# A minibinder against an STI1 domain-containing protein

The target is an STI1 domain-containing protein from unclassified Candidatus Omnitrophota.

Target sequence: MFGPMKDVMSQFQMVQRLMHNENFKAFIAHPKVQALFHDPEFKEVAKTKDFSKIMAHPKFANLTRDPEVASLMAKINPQDLMGK

Starting binder: SSSSSLSEGLITALLFIALFGLLLIIFHLRNGKEINEEFKEAFREFKKSFKKIFEEFEDEEGIKELKKNFEKLMNEIEAYIDFKIYLSELRKHQ

Backbone model:
């Protein structure tokens, strides 16, 4: 694989770092996160593709207040995902 | 699955990954102790990275709308970050 493939992979490095982060993996696997992502009402809001509406949805907003989810997020430094 | 399923899967995956990144940034904005220029640079890199991802897939239906809505929210968050840094600088010089 030469330059074009390397450029595409570098553009998605943040996604790759996220997929390999153990705390992100635990977040995705968390029962409350899984329940939210499969919730019919939340799925309908997600179809709006409006980040503000989605993030304001009560079930999404309340997820950030769950002690276990909050603990996982606290262990993920945003700067680490950005290449630091 | 069908091609339609694959496109919807891609859009959904990009949406949730971007949502997680935003959630992480906002979580640290609300609960973090060091909102500074280094944090702002991390936010700028997040914004730049997802802008590039959305542009890479811009031909997919729905991605232009995602990019538009993403950029709108990024501007609001950046203004809030600037405000938090301003307040932090005021406290240091009191």
């Amino acid at each position: 694989m030469f330059g074009p493939m390397k450029d595409v992979m570098s553009q998605f490095q943040m996604v790759q770092r996220l997929m390999h982060n153990e705390n992100f993996k635990a977040f995705i696997a968390h029962p409350k996160v899984q329940a939210l992502f499969h919730d019919p009402e939340f799925k309908e809001v997600a179809k709006t593709k409006d980040f503000s509406k989605i993030m304001a949805h009560p079930k999404f907003a309340n997820l950030t207040r769950d002690p276990e989810v909050a603990s996982l997020m606290a262990k993920i430094n945003p700067q680490d995902l950005m290449g630091k | 699955s069908s091609s339609s399923s694959l496109s919807e899967g891609l859009i959904t995956a990009l949406l949730f990954i971007a949502l997680f990144g935003l959630l992480l940034i906002i979580f640290h904005l609300r609960n973090g102790k060091e909102i500074n220029e280094e944090f702002k640079e991390a936010f700028r890199e997040f914004k730049k990275s997802f802008k590039k991802i959305f542009e890479e897939f811009e031909d997919e239906e729905g991605i232009k709308e995602l990019k538009k809505n993403f950029e709108k929210l990024m501007n609001e968050i950046e203004a809030y970050i600037d405000f938090k840094i301003y307040l932090s600088e005021l406290r240091k010089h009191q």

All structures and binding effects described here are computed predictions, and none has been measured.

## Contacts from binder helices 1 and 2

The first mutant carries F20W and F46E. Binder Phe20, on helix 1, rests against target Leu18, Phe24, Phe27 and Ile76, while Phe46, on helix 2, meets target Met14 and Met82. By the score, the mutant is far inferior to the starting design, which is retained. No reliable binding mode is predicted. Tryptophan may crowd its aromatic neighbours, or glutamate may sit poorly between methionines.

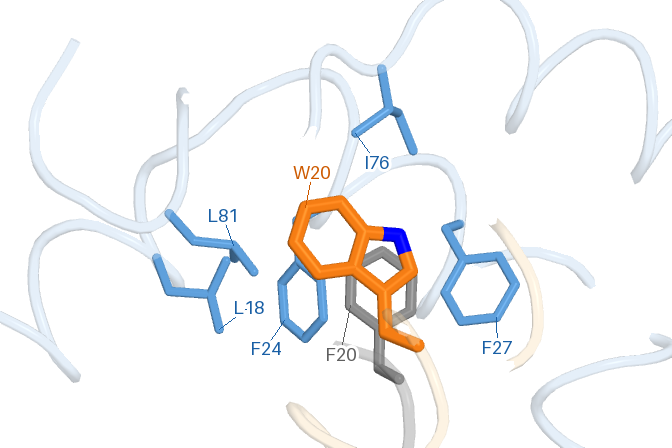
F20W near target Leu18, Phe24, Phe27 and Ile76, with the old side chain gray, the new one orange and target residues blue. Each close-up shows one of several predicted models, with close polar atoms joined by dashes; only those that persist from model to model count as bonds in the text.

L15K, L19V and E65M come next. On helix 1, Leu15 touches target Ala46, Phe51 and Ile54, and Leu19 touches target Phe51, Ile54 and Phe60; Glu65, on helix 3, only grazes target Thr48 and Lys49. This mutant is also far inferior, and its placement is uncertain. A charge and a shortened side chain both land on one greasy patch, and either could disrupt it.

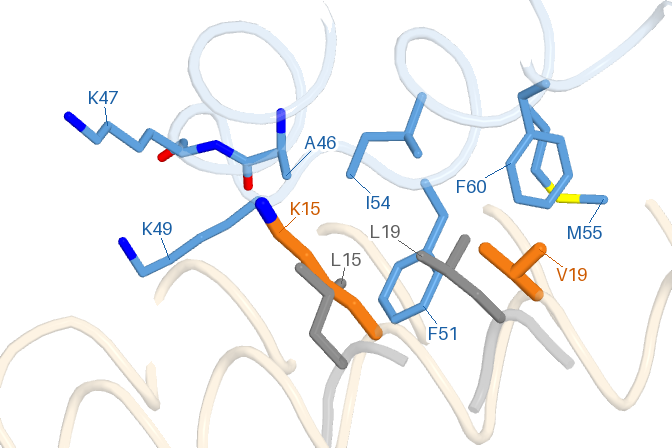
L19V and L15K, overlaid on the earlier pose, near target Ala46, Phe51, Ile54 and Phe60.

L15W alters the same leucine, together with L22M, where the binder's leucine lies against target Phe51 and Met55. The score rates the pair inferior, and the model cannot place the binder with confidence. Both changes stay hydrophobic, so shape is a plausible cause, perhaps the bulk of tryptophan's double ring.

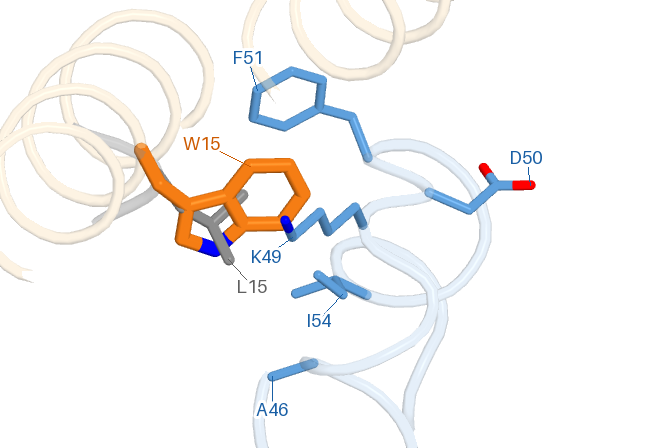
L15W beside target Ala46, Lys49, Phe51 and Ile54.

I26F, E45K and I53T each alter a residue with one partner on the target: Met55 for Ile26 on helix 1, and Met82 and Phe12 for Glu45 and Ile53 on helix 2. The result is inferior by the score. With no dependable pose, the added ring, the reversed charge and the smaller polar side chain cannot be told apart as causes.

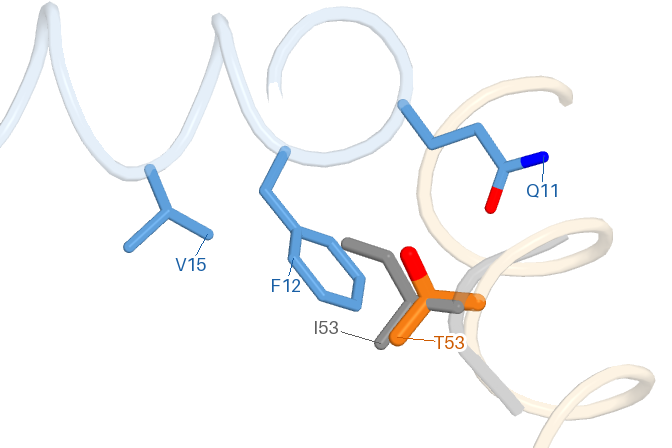
I53T, overlaid on the earlier pose, with target Gln11, Phe12 and Val15.

I17L replaces a helix 1 residue that touches target Val15, and F46E again replaces the ring between target Met14 and Met82. The mutant falls far below the starting design and has no trustworthy pose. Both mutants with F46E fare very poorly, which suggests that a carboxylate suits this nonpolar spot badly, although neither tests it alone.

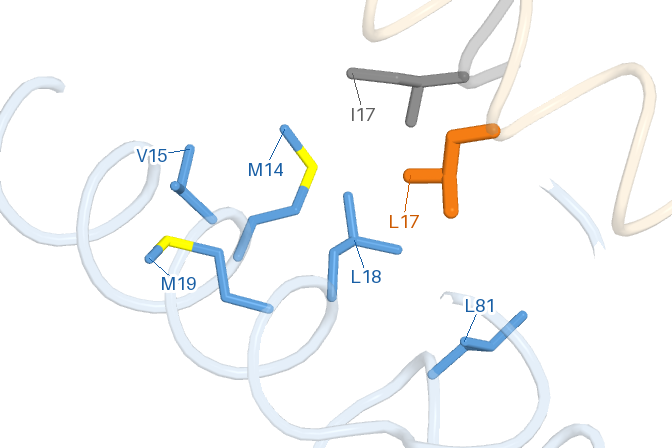
I17L among target Met14, Val15, Leu18 and Met19.

## Helix 3 beside the target's Phe51

F16I and L73M alter Phe16, which reaches from helix 1 to target Phe37 and Phe42, and Leu73, which reaches from helix 3 to target Phe51. The score is essentially unchanged, so the starting design stays. Ile16 keeps only target Phe37, while Met73 adds target Ser52. Both sites may tolerate other hydrophobic residues, or a loss may offset a gain.

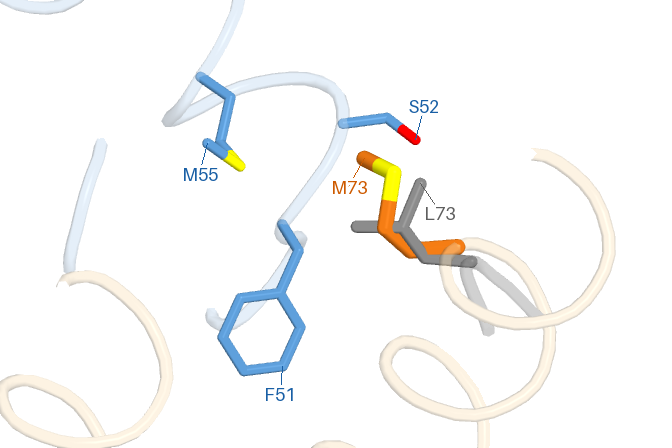
L73M next to target Phe51, Ser52 and Met55.

The next mutant combines F27L and F70Y. Binder Phe27, late in helix 1, covers target Ala70, Met73 and Ala74, and Phe70 leans on target Phe51. By the score it is far inferior, and no convincing complex emerges. Leucine may cover the shallow alanine surface less well than a ring, and tyrosine may bring a hydroxyl into nonpolar surroundings.

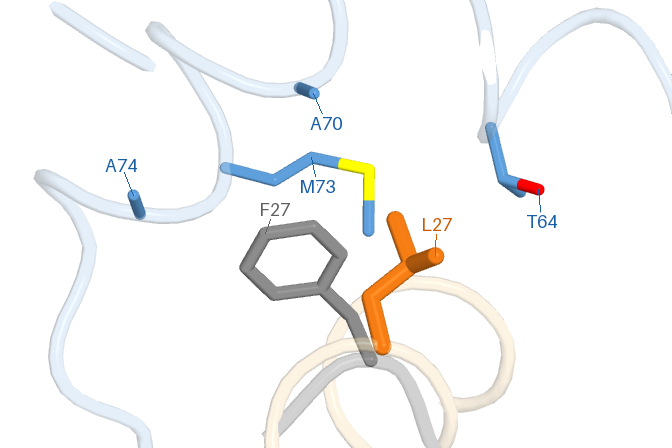
F27L, overlaid on the earlier pose, with target Thr64, Ala70, Met73 and Ala74.

## Around the target's Pro78 and Phe12

I25F and E56L alter two peripheral residues. Ile25, on helix 1, has no steady partner, and Glu56, on helix 2, only brushes target Val8, Gln11 and Phe12. This mutant is superior by the score and becomes the best design so far. Phe25 now meets target Pro78, and Leu56 packs against target Val8 and Phe12. Both extend the nonpolar contact, a likely reason for the gain, though their shares are unknown.

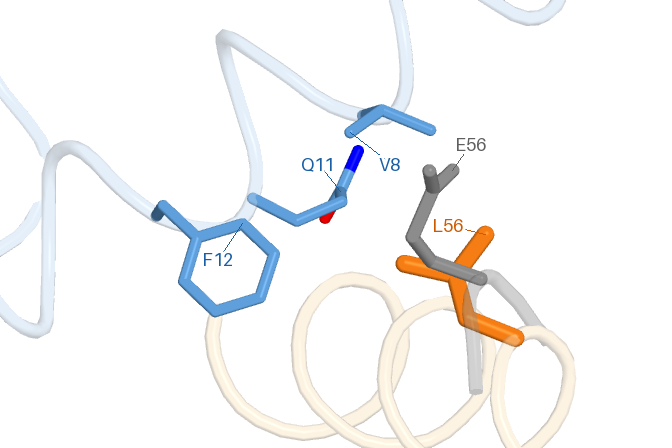
E56L facing target Val8, Gln11 and Phe12.

On this new background, L24Y is paired with F70Y. Binder Leu24, on helix 1, touches target Met73, Ile76 and Pro78, and Phe70 touches target Phe51. The pair proves inferior to the best design so far. Tyr24 hydrogen-bonds to the backbone of target Ile76 and reaches Leu81, but leaves Met73 and Pro78; Tyr70 keeps its partner. Binder Phe20 and Phe25 also lose contacts, so the new bond may not repay the disturbed packing.

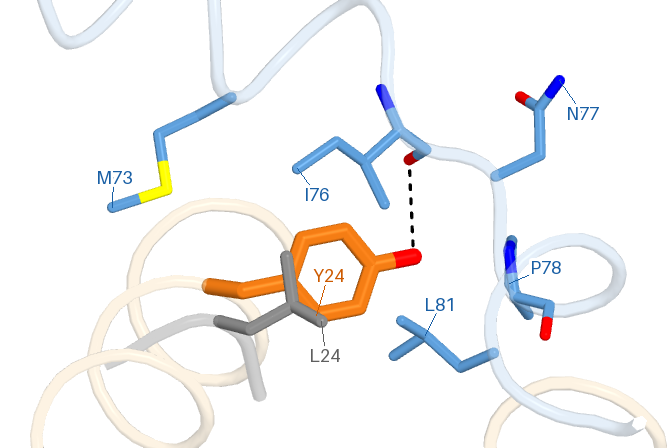
L24Y with target Met73, Ile76, Pro78 and Leu81.

F25W enlarges the ring on target Pro78, and K48Q replaces a helix 2 lysine that scarcely reaches target Gln11. The score puts this mutant about level with the best design so far, and neither change is kept. Trp25 still meets the proline, and Gln48 has no lasting contact. Either aromatic ring seems able to serve at position 25.

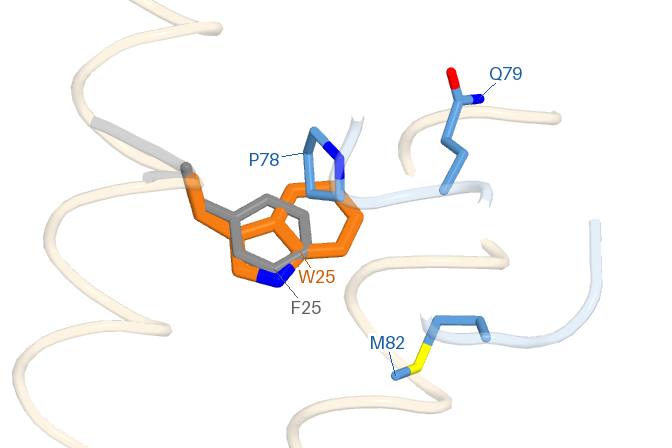
F25W near target Pro78, Gln79 and Met82.

I17V, F39N and F70D alter one residue on each helix, whose target partners are Val15, Pro78 and Phe51 respectively. The mutant is inferior by the score. Val17 adds target Leu18 and Asn39 hydrogen-bonds to target Gln79, but the binder shifts, and its Leu15, Leu19 and Asp70 all lack contact with target Phe51. Exchanging two rings for polar groups probably removes packing that held the pose.

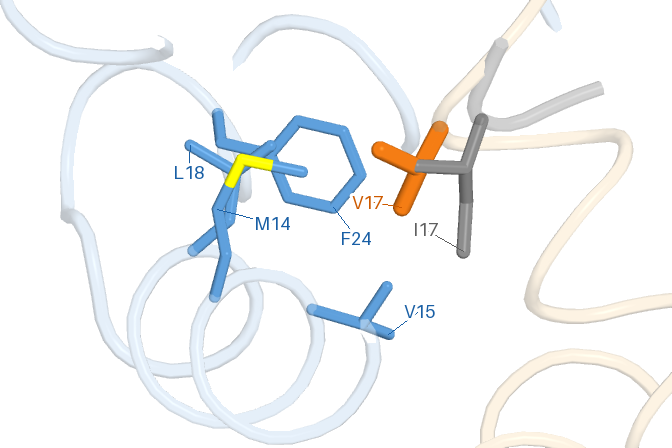
I17V with target Met14, Val15, Leu18 and Phe24.

## Helix 1 across the target's nonpolar face

L15K, A18Q and L22A alter three binder residues that all touch target Phe51, with Leu22 also touching target Met55. The score marks this mutant as far inferior. The pose moves: Lys15 and Ala22 have no steady partners, Gln18 meets target Lys49, and binder Leu19 leaves target Phe51 and Ile54. Stripping the nonpolar surroundings from that ring probably costs the binder an anchor.

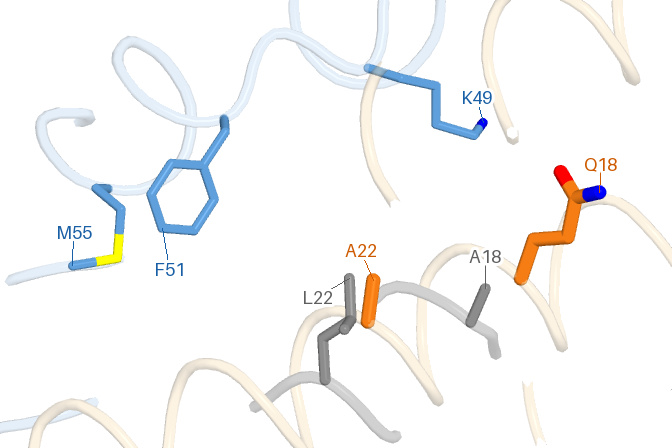
A18Q and L22A near target Lys49, Phe51 and Met55.

F20W returns, now with F39D and S49A on helix 2. Phe20 sits among target Leu18, Phe24, Phe27 and Ile76, Phe39 meets target Pro78, and Ser49 hydrogen-bonds to target Gln11. The mutant is far inferior to the best design so far, with no reliable pose. A second large drop with tryptophan suggests limited room at position 20, though aspartate at 39 could also contribute.

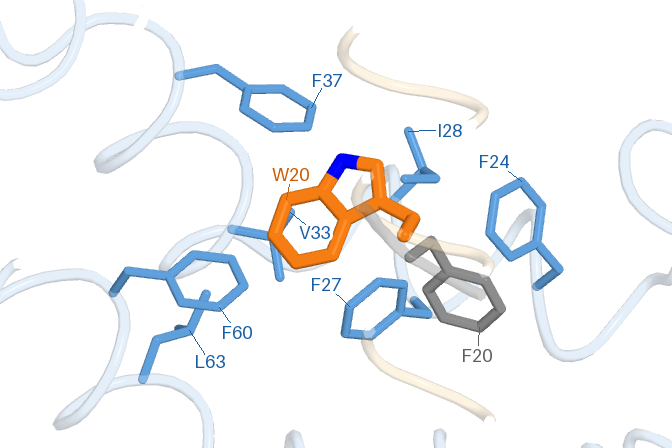
F20W among target Phe24, Phe27, Ile28, Val33, Phe37 and Phe60.

L24I reshapes the side chain on target Met73, Ile76 and Pro78, while I53Q puts an amide where isoleucine meets target Gln11 and Phe12. The score hardly moves, and the mutant is set aside. Ile24 gives up the proline but gains target Phe24 and Phe27, and Gln53 keeps target Phe12. Contacts appear to be traded with little net effect.

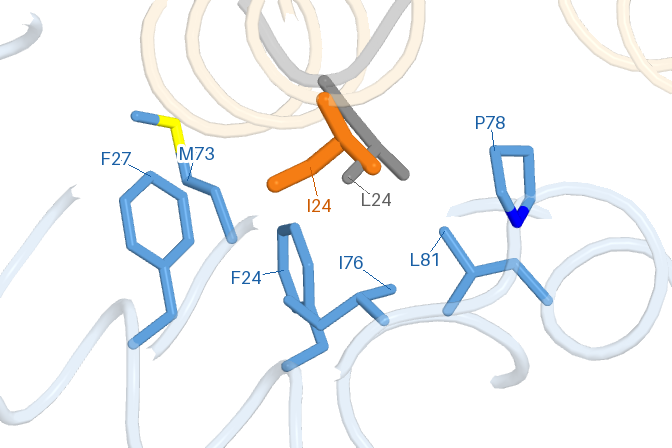
L24I with target Phe24, Phe27, Met73, Ile76 and Pro78.

L24I is tried again at that site, this time with L15F, where the leucine now touches only target Phe51. Superior by the score, this mutant becomes the best design so far. Phe15 spans target Lys49, Phe51 and Ile54, and Ile24 meets target Phe24, Phe27 and Ile76. A single flat ring may fill the space at 15 better than leucine, without tryptophan's bulk. Still, L24I had a different companion before, so the credit cannot be firmly divided.

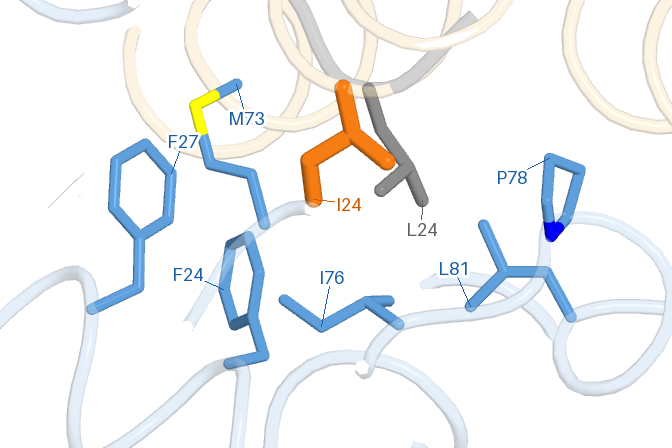
L24I beside target Phe24, Phe27 and Ile76.

L23A and L73Y follow. Binder Leu23, on helix 1, contacts target Met55, Phe60, Leu63, Thr64 and Met73, and Leu73 contacts target Phe51. By the score the mutant ties, roughly, with the best design so far, which stays. Ala23 retains only target Phe60, whereas Tyr73 spreads over target Phe51, Ser52 and Met55. The larger ring may compensate for the lost packing, or Leu23 may matter less than its contacts imply.

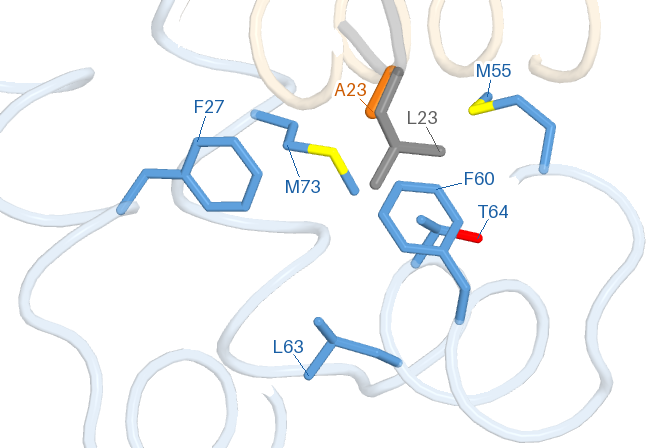
L23A facing target Met55, Phe60, Leu63, Thr64 and Met73.

I17V, L22S and S49G each shorten a binder side chain. Ile17 touches target Met19, Leu22 target Met55, and Ser49 target Met14. The mutant is superior by the score, and all three changes are kept. Val17 adds target Phe24, while Ser22 and Gly49 only skim the target. Binder Phe25, Phe39 and Phe46 gain target Met14, Gln79 and Leu18 respectively. Smaller residues may let these rings settle closer, but the contacts do not single out a cause.

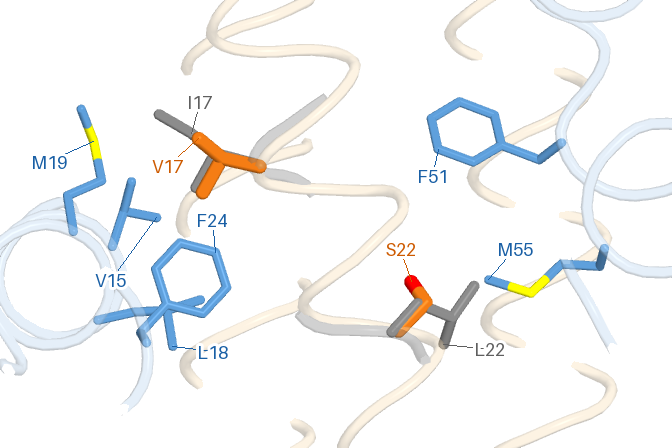
I17V and L22S with target Met19, Phe24, Phe51 and Met55.

## The whole interface

The best design overall carries L15F, I17V, L22S, L24I, I25F, S49G and E56L. It is far superior to the start by the score, and its interface is predicted with confidence.

Final binder: SSSSSLSEGLITALFFVALFGSLIFIFHLRNGKEINEEFKEAFREFKKGFKKIFELFEDEEGIKELKKNFEKLMNEIEAYIDFKIYLSELRKHQ

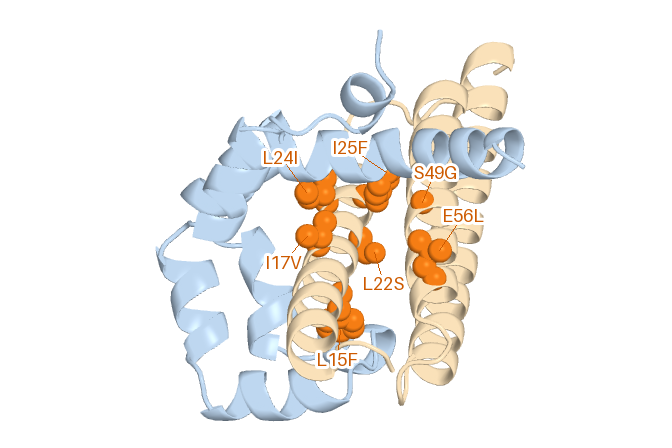
The final complex, with the target pale blue, the binder pale orange and side chains that differ from the start as orange spheres.

The predictions favor a largely hydrophobic helix 1. Binder Phe20 and Ile24 meet the target's Phe24 and Phe27, and binder Phe27 covers target Ala70, Met73 and Ala74. Beside it, the unchanged His28 hydrogen-bonds to the backbone of target Met73 and Ile76. Target Phe51 is best surrounded by nonpolar side chains, including binder Phe15, Ala18, Leu19, Phe70 and a hydrophobic residue at 73.

Toward the edges, the models favor rings at binder positions 25 and 39 against target Pro78, a ring at 46 against target Met14 and Leu18, and leucine at 56 against target Phe12. Smaller residues at 17, 22 and 49 do well as a set.

The predictions argue against charges at binder positions 15, 39, 46 and 70, tryptophan at 15 or 20, tyrosine at 24 or 70, and leucine at 27. Each of these was tried only alongside other changes, so none is individually established as harmful.